Fitting a nanobody to a helix-hairpin-helix domain-containing protein

How does a binder grip a surface that is partly oily and partly charged? The site on this helix-hairpin-helix domain-containing protein from Methanosarcinales combines strands bearing nonpolar, polar and basic side chains with a largely hydrophobic loop. Covering nonpolar groups releases water and tends to pay, while burying a polar group is costly unless it finds a partner. Every structure and binding outcome here is a computational prediction, with nothing measured.

The target sequence is: MNKMRFDVKCVKECLAKNKIVYTVRTWEGYTALSNVEVEGIGPCTKKRLMRVTGKEDLTKYLSLSGFGSLDDWWSKIRSFGACSGWLFEVRVIPVYSFSLPERFL

The starting nanobody is: QVQLQESGGGLVQAGGSLRLSCAASGRTFLSSYMGWYRQAPGKERELVATIFPGMPDIYADSVRGRFTIARDNAKNTVYLQMNSLNPEDTAVYYCNALLVNPKTKEASWYWGQGTQVTVSS

A model of the two together, with the target as the first chain:
């Protein structure tokens, strides 16, 4: 199972808290749908949503991005040397939330 | 120990349908996260569909509206109904499951051996 790294603290904290985050990745070759492991959080689904070419593409995803504003989010994307990328939805698989101990005991 | 066995693959003409089955043994998967992956020659393995209690079913965009994942808990089996097949769907299809060990609380992935689906034009 492939690992997915989150170097931006507010993005990782959003995933941990909300069990979902929207994040942009800027290099090519991404699989459209996969499972990934996130250190400290666990297994997730990772789904490619759309090509991002401007900050207005991100408006409806801001509240689950970990950023407080579109300008902060876009500035962070640009700091990685890119002006475009793919928007991903990353969602925690709640394997422990549906465990029924009496069924297994 | 958990074992997954796929069946239902084969050769089908474009526009046709197939239903894949994934039978699990050794442990119930009523609460497990299960999915179908596929791998075409020269390509990376990709997730096609997933099913898990308490989450919506998830599909790759390339199969949305054509494929349906379903679970029959009484038979401990997951199905992938594949309709309107095209040659781009040609691949080895793998079933998998994510199970929590009740003693260690660790989650582990289990994989079947795969079943070939070939769609001719």
């Amino acid at each position: 199972m492939n690992k997915m790294r989150f170097d931006v603290k507010c993005v990782k904290e959003c995933l941990a808290k909300n069990k979902i985050v929207y994040t942009v990745r800027t290099w090519e070759g991404y699989t459209a749908l996969s499972n990934v492991e996130v250190e400290g959080i666990g297994p997730c689904t990772k789904k490619r949503l759309m090509r991002v070419t401007g900050k207005e593409d991100l408006t409806k995803y801001l509240s689950l991005s970990g950023f407080g504003s579109l300008d902060d989010w876009w500035s962070k994307i640009r700091s990685f040397g890119a002006c475009s990328g793919w928007l991903f939805e990353v969602r925690v698989i709640p394997v422990y939330s549906f465990s029924l101990p009496e069924r297994f005991l | 120990q958990v074992q997954l066995q796929e069946s239902g693959g084969g050769l089908v003409q474009a526009g046709g349908s197939l239903r894949l089955s994934c039978a699990a043994s050794g442990r119930t998967f009523l609460s497990s996260y299960m999915g179908w992956y596929r791998q075409a020659p020269g390509k990376e393995r990709e997730l096609v569909a997933t099913i898990f209690p308490g989450m919506p079913d998830i599909y790759a965009d390339s199969v949305r509206g054509r494929f349906t994942i379903a679970r029959d808990n009484a038979k401990n089996t997951v199905y992938l109904q594949m309709n309107s097949l095209n040659p781009e769907d040609t691949a080895v299809y793998y079933c998998n499951a994510l199970l929590v060990n009740p003693k260690t609380k660790e989650a582990s992935w289990y994989w079947g051996q795969g079943t070939q689906v070939t769609v001719s034009s």

Numbering runs sequentially along each chain and follows no antibody scheme. Mutations are always in the nanobody, whose binding loops are CDR1, CDR2 and CDR3. Each variant is made from, and compared with, the running best, initially the starting design.

What happens with Thr28 to Ser in CDR1, Ile58 to Glu in CDR2 and Lys105 to Arg in CDR3? Predicted binding is about the same, so the starting design stays. Glu58 keeps isoleucine's contact with target Leu33 and adds a salt bridge to target Lys47, but lies near the target's like-charged Glu89. The nanobody framework also loses hydrogen bonds to target Thr31 and Leu33, so gains and losses may cancel. Position 28 stays off the target, and Arg105 keeps lysine's backbone hydrogen bond to target Tyr96.

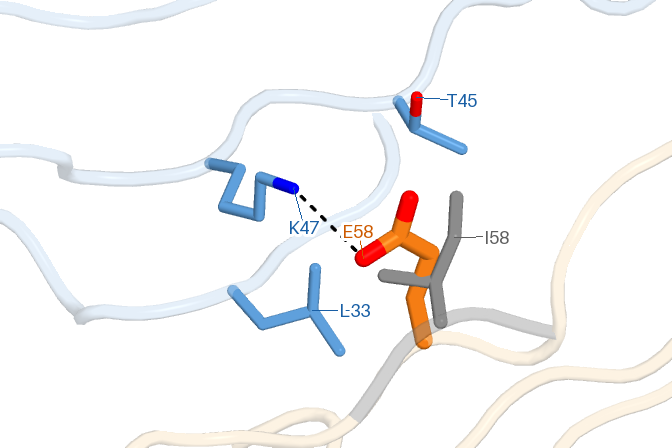
Ile58 to Glu beside target Leu33, Thr45 and Lys47, with the old side chain gray, the new one orange and the target's residues blue. Only one of the repeated predictions is pictured each time, with dashes for its possible hydrogen bonds; the text counts only contacts that most of the models share.

How about Thr28 to Ser and Ser32 to Ile in CDR1, with Phe52 to Asn in CDR2? This variant is predicted to bind worse, and its placement is uncertain. Phe52 normally lies against the target's Ile93, Pro94, Val95 and Phe98, a greasy stretch that a small amide probably covers poorly. Neither CDR1 position had a lasting contact, though either could affect loop shape.

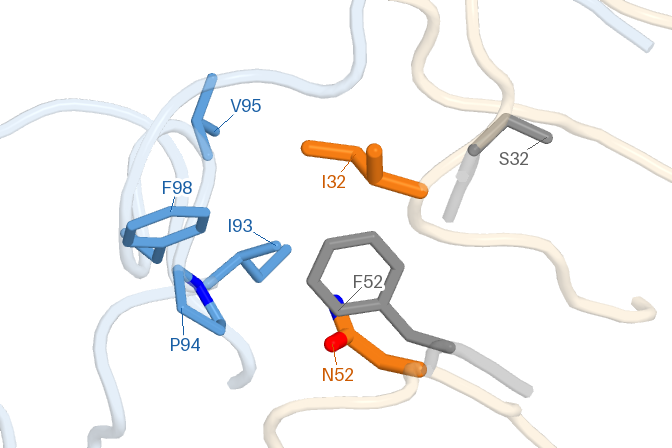
Phe52 to Asn and Ser32 to Ile, with target Ile93, Pro94, Val95 and Phe98.

What if Ser32 to Ile comes with its neighbor, Tyr33 to Asn? Predicted binding is far worse, with no reliable pose. The nanobody's Tyr33 hydrogen-bonds to target Asn35 and rests its ring on that residue, Thr45 and Ile93. Asparagine can form hydrogen bonds too, but presumably lacks the reach and broad face needed here.

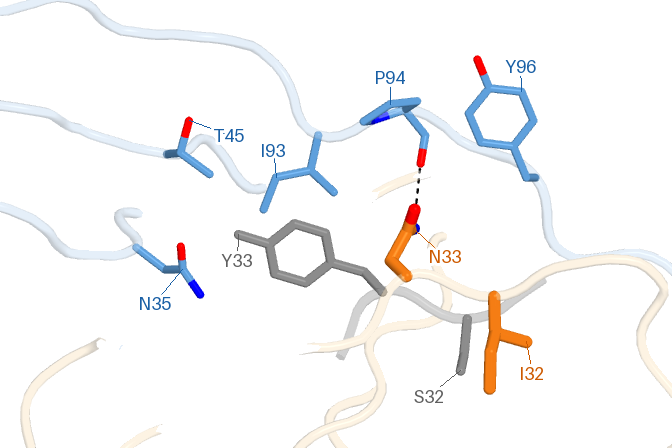
Tyr33 to Asn and Ser32 to Ile, with target Asn35, Thr45 and Ile93.

Where do Thr28 to Ser, Ser31 to Thr in CDR1 and Met55 to Trp in CDR2 lead? The variant is predicted to bind better, and all three mutations enter the running best. Methionine met only target Pro94, whereas tryptophan spreads across Arg91, Val92, Ile93 and Pro94. Neither new CDR1 residue holds a contact, so the wide indole ring is the likeliest contributor, although it is not tested alone.

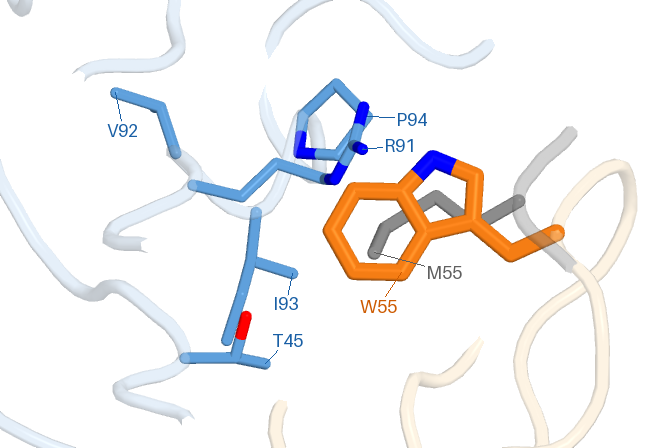
Met55 to Trp, with target Arg91, Val92, Ile93 and Pro94.

What do Ile58 to Glu and Lys105 to Arg do on this background? The pair is predicted to bind better and is carried forward. Glu58 again retains target Leu33 and pairs with Lys47, while position 105 goes from grazing target Tyr96 to no lasting contact. The pose shifts, the nanobody's Asp61 gains a salt bridge to target Arg48, and its Arg64 no longer sits near target Lys47. Better charge matching is a plausible reason, and the earlier neutral result suggests that the benefit depends on context.

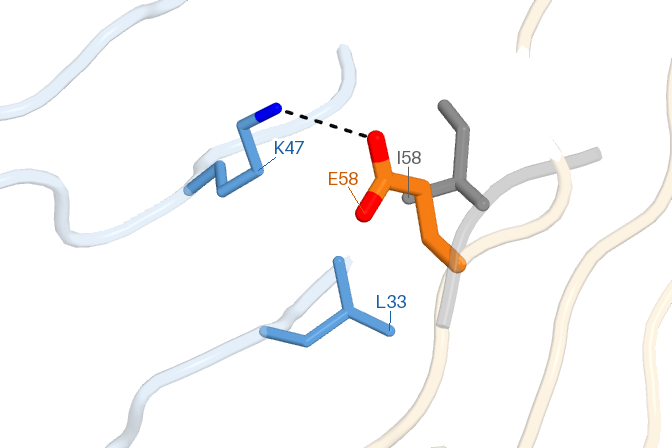
Ile58 to Glu, with target Leu33 and Lys47.

Now consider one mutation in each loop: how do Ser32 to Ile, Pro53 to Arg and Pro102 to Leu fare? They are predicted to bind far worse, without a dependable pose. None of the original residues holds the target steadily, so contacts do not explain this. Removing prolines may loosen the loops, but Ile32, present in both earlier setbacks, is also a suspect.

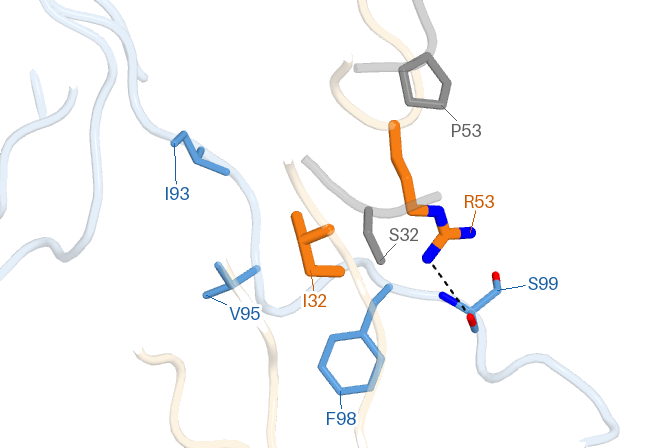
Ser32 to Ile and Pro53 to Arg, with target Ile93, Val95, Phe98 and Ser99.

What follows from Arg27 to Ser and Ser28 to Lys in CDR1, plus Trp109 to Tyr in CDR3? The prediction is for far worse binding. Trp109 spans the target's Met1, Asn35, Pro43 and Ile93, of which tyrosine keeps only Met1, and the nanobody's Tyr33 loses its packing against Asn35. The new CDR1 residues merely brush target Ser99, so the smaller ring is the more probable cause.

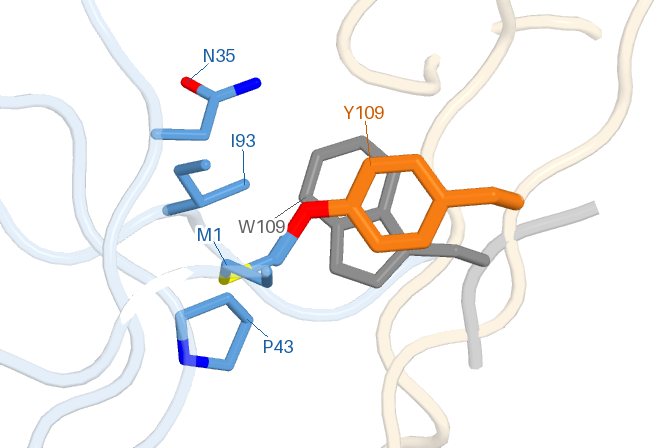
Trp109 to Tyr, with target Met1, Asn35, Pro43 and Ile93.

And Trp109 to Leu, together with Tyr59 to Met after position 58 and Leu99 to Ile in CDR3? This variant is also predicted to bind far worse, and cannot be placed with confidence. Tyr59 and Leu99 only skimmed target Leu33 and Val95, respectively. With the tyrosine result, this suggests that position 109 needs tryptophan's breadth, beyond being aromatic or hydrophobic.

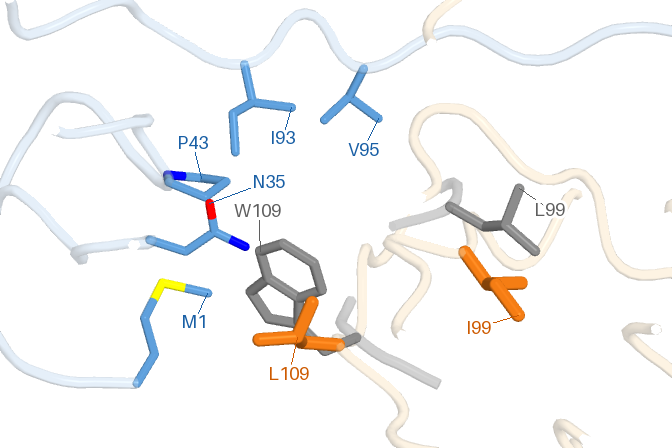
Trp109 to Leu and Leu99 to Ile, with target Met1, Asn35, Pro43, Ile93 and Val95.

What comes of Ser28 to Pro and Tyr33 to Phe in CDR1? Predicted binding hardly changes, and the running best stands. Phenylalanine gives up the hydrogen bond to target Asn35 but still covers Asn35, Thr45 and Ile93, while Pro28 stays clear of the target. The ring appears to matter more than its hydroxyl.

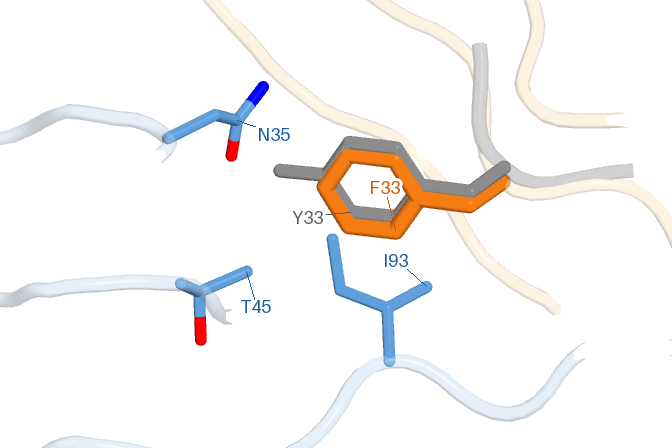
Tyr33 to Phe, with target Asn35, Thr45 and Ile93.

How does Tyr33 to Gln do alongside Thr31 to Ser and, in CDR3, Ala107 to Arg? Binding is predicted to be far worse, with no trustworthy pose. Glutamine, like asparagine, offers an amide where the ring was, which fits a need for an aromatic side chain. Yet Thr31 was touching target Leu105 and Ala107 target Val95, and a long, charged arginine could be disruptive in itself.

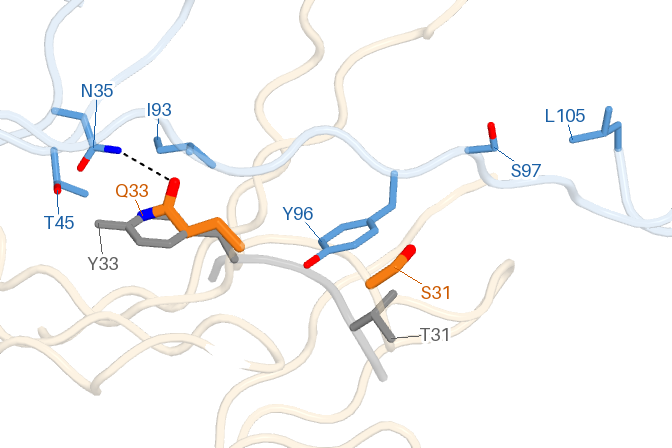
Tyr33 to Gln and Thr31 to Ser, with target Asn35, Thr45, Ile93 and Leu105.

What about Glu58 to Tyr and Tyr59 to Arg, side by side in CDR2? The pair is predicted to bind far worse. Tyr58 still lies against target Leu33 and Lys47 and gains a hydrogen bond to Glu89, but the salt bridge is gone. Arg59, like the tyrosine before it, only grazes target Leu33. Trading a negative charge for a nearby positive one probably suits this basic patch badly.

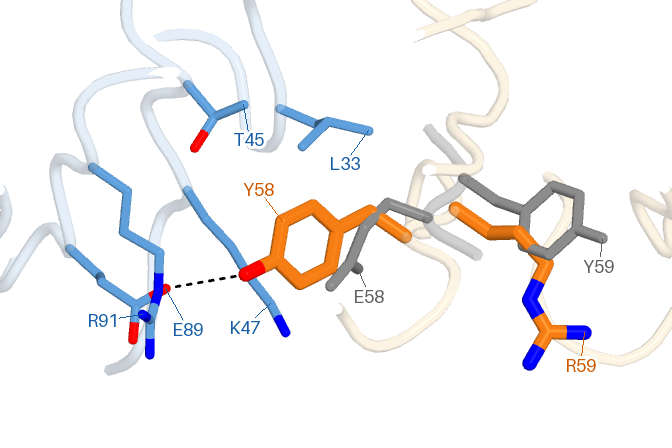
Glu58 to Tyr and Tyr59 to Arg, with target Leu33, Lys47 and Glu89.

What is the effect of Trp55 to Gln with Val100 to Ile in CDR3? Far worse binding is predicted. Glutamine makes only glancing contact with target Arg91 and Pro94, where tryptophan sat firmly. Ile100 retains target Val95 but loses valine's contacts with Tyr96 and Ser97. Both mutations thin the coverage of the target's loop, so either may be responsible.

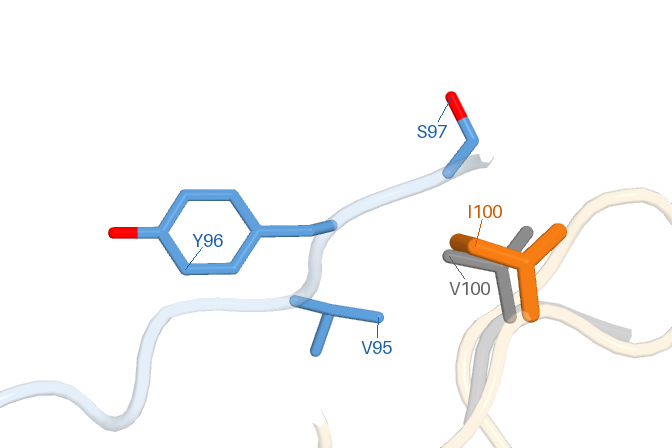
Val100 to Ile, with target Val95, Tyr96 and Ser97.

What if those positions take Trp55 to Met and Val100 to Trp? This combination is predicted to bind worse. Met55 keeps target Arg91 but loses Pro94, and Trp100 keeps target Val95 and Ser97 but loses Tyr96. A large ring at position 100 apparently does not make up for removing the one at 55.

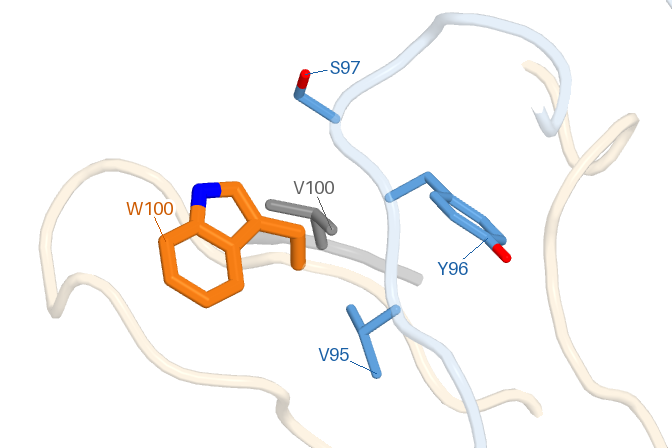
Val100 to Trp, with target Val95, Tyr96 and Ser97.

How does CDR3 take Leu98 to Ile, Arg105 to Tyr and Ala107 to Leu? The variant is predicted to bind far worse, its pose unresolved. Leu98 nestles against target Pro43, Ile93 and Val95, and isoleucine's branch near the backbone may spoil that fit. Leucine could also crowd the spot where Ala107 meets target Val95. Arg105 had no stable contact to lose.

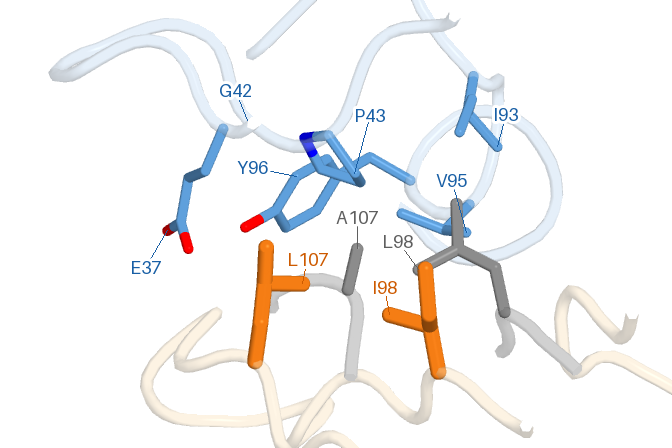
Leu98 to Ile and Ala107 to Leu, with target Pro43, Ile93, Val95 and Tyr96.

What do Arg27 to His in CDR1 and Leu99 to Met in CDR3 bring? Predicted binding stays level, and neither is kept. Neither new side chain engages the target steadily, and their predecessors did little there. Elsewhere, Ala107 trades target Val95 for Tyr96 and Trp109 gains a hydrogen bond to target Glu37, with no net benefit.

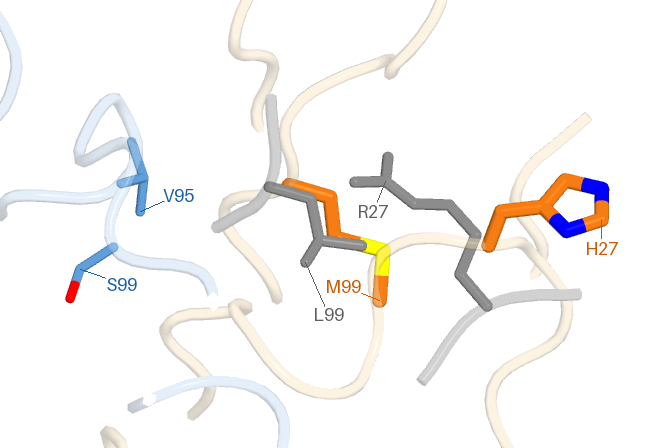
Arg27 to His and Leu99 to Met, with target Val95 and Ser99.

What happens with Leu30 to Asp and Thr31 to Tyr in CDR1, and Phe52 to Val in CDR2? They are predicted to bind far worse. Position 30 remains marginal, Tyr31 loses threonine's contact with target Leu105, and Val52 still reaches target Pro94. However, the pose shifts and the nanobody's Tyr33 leaves target Thr45. Phe52 may help seat its neighbors, though these mutations cannot be separated.

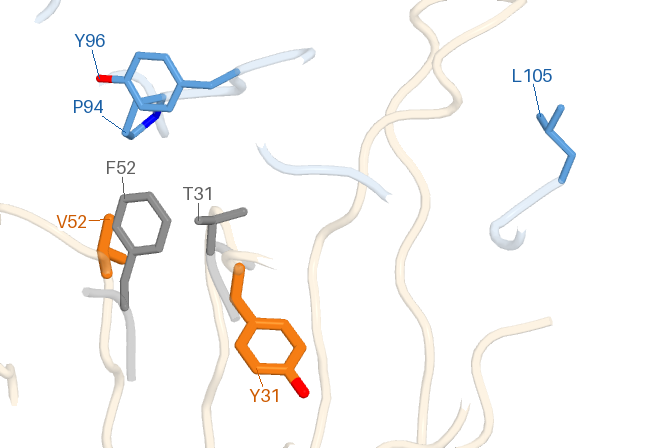
Thr31 to Tyr and Phe52 to Val, with target Pro94, Tyr96 and Leu105.

How do Ser28 to Asn and Trp55 to Asp compare? Predicted binding is far worse, and no convincing pose emerges. Ser28 had no regular contact, which points toward position 55. An acid might seem a natural partner for target Arg91, but short, charged aspartate probably cannot replace a ring lying across that residue and Pro94.

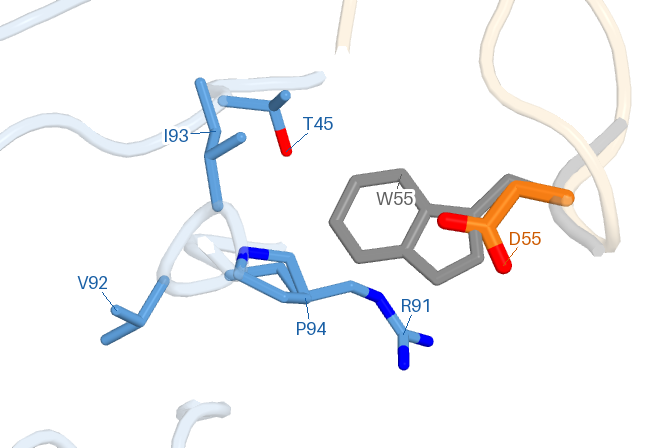
Trp55 to Asp, with the variant laid onto the earlier design's pose, beside target Arg91, Val92, Ile93 and Pro94.

What results from Pro56 to Ser in CDR2, with Val100 to Phe and Ala107 to Pro in CDR3? This variant is predicted to bind better and becomes the running best. Pro107 keeps alanine's contact with target Val95, adds Pro43 and may stiffen CDR3. Phe100 retains only target Ser97 from valine's contacts, and position 56 remains off the target. Proline's compact fit is an appealing explanation, but no mutation is isolated.

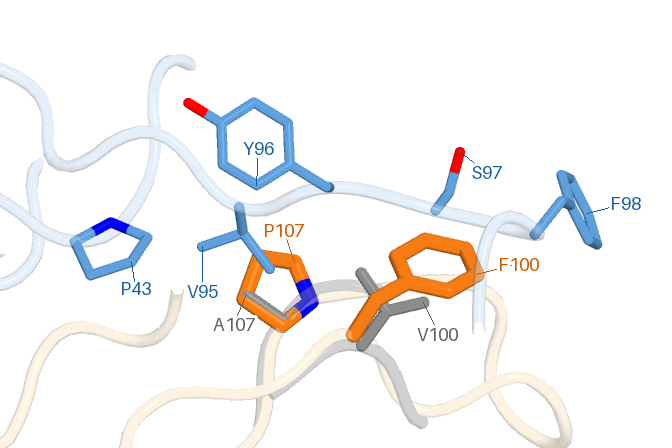
Val100 to Phe and Ala107 to Pro, with target Pro43, Val95, Tyr96 and Ser97.

What about Thr31 to Ala with Trp55 to Gly? The pair is predicted to bind worse. Ala31 preserves threonine's current contact with target Tyr96 and adds Leu105, but glycine gives up target Arg91, Ile93 and Pro94. The nanobody's Phe52 and Pro53 pick up Arg91 and Pro94, respectively, perhaps cushioning the loss.

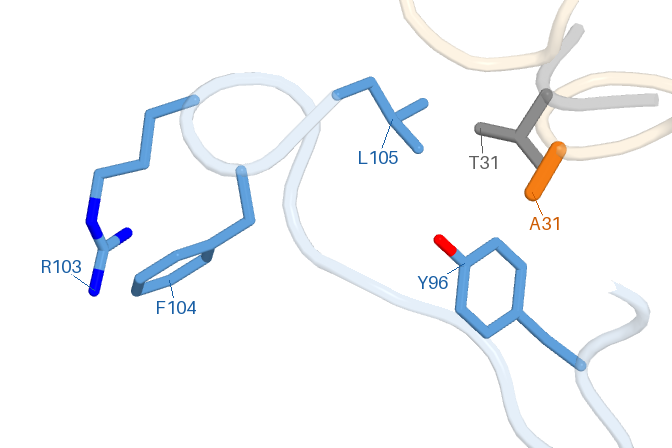
Thr31 to Ala, with target Tyr96, Arg103, Phe104 and Leu105.

The overall best design therefore carries Ser28, Thr31, Trp55, Ser56, Glu58, Phe100, Arg105 and Pro107. It is predicted to bind far better than the starting nanobody, with a confidently modelled interface.

Its sequence is: QVQLQESGGGLVQAGGSLRLSCAASGRSFLTSYMGWYRQAPGKERELVATIFPGWSDEYADSVRGRFTIARDNAKNTVYLQMNSLNPEDTAVYYCNALLFNPKTREPSWYWGQGTQVTVSS

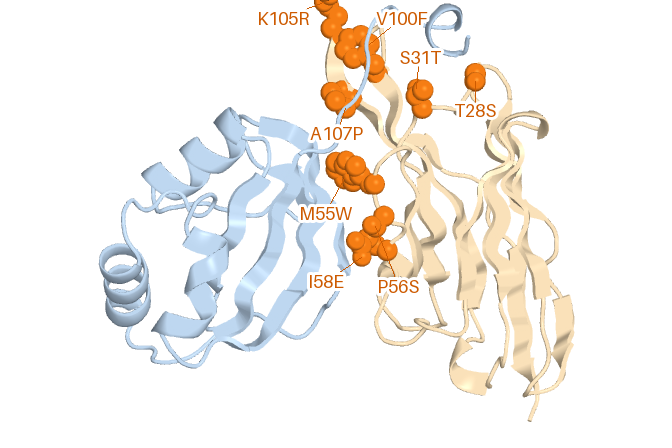
The final complex, with the target pale blue, the nanobody pale orange and side chains that differ from the start as orange spheres.

So what does this target want? The predictions favor broad rings over its nonpolar surface: Trp55 across target Arg91, Ile93 and Pro94, Trp109 across target Met1, Asn35, Pro43 and Ile93, and Phe52 against target Pro94. Position 33 appears to need tyrosine or phenylalanine over target Asn35, Thr45 and Ile93. Leu98 and a compact Pro107 cover target Pro43 and Val95, while the evidence for Phe100 is less direct. In the framework, Tyr37 hydrogen-bonds to target Asn35 and Leu47 rests on target Leu33 and Ser34. At the basic patch, the predictions favor acids, with Glu58 facing target Lys47 and Asp61 facing target Arg48.

The predictions disfavor smaller or more polar replacements for the rings at 52, 55 and 109, amides at 33, and a swing toward positive charge at 58 and 59. Ile32 and long side chains at 107 also warrant caution, though both appear only alongside other mutations.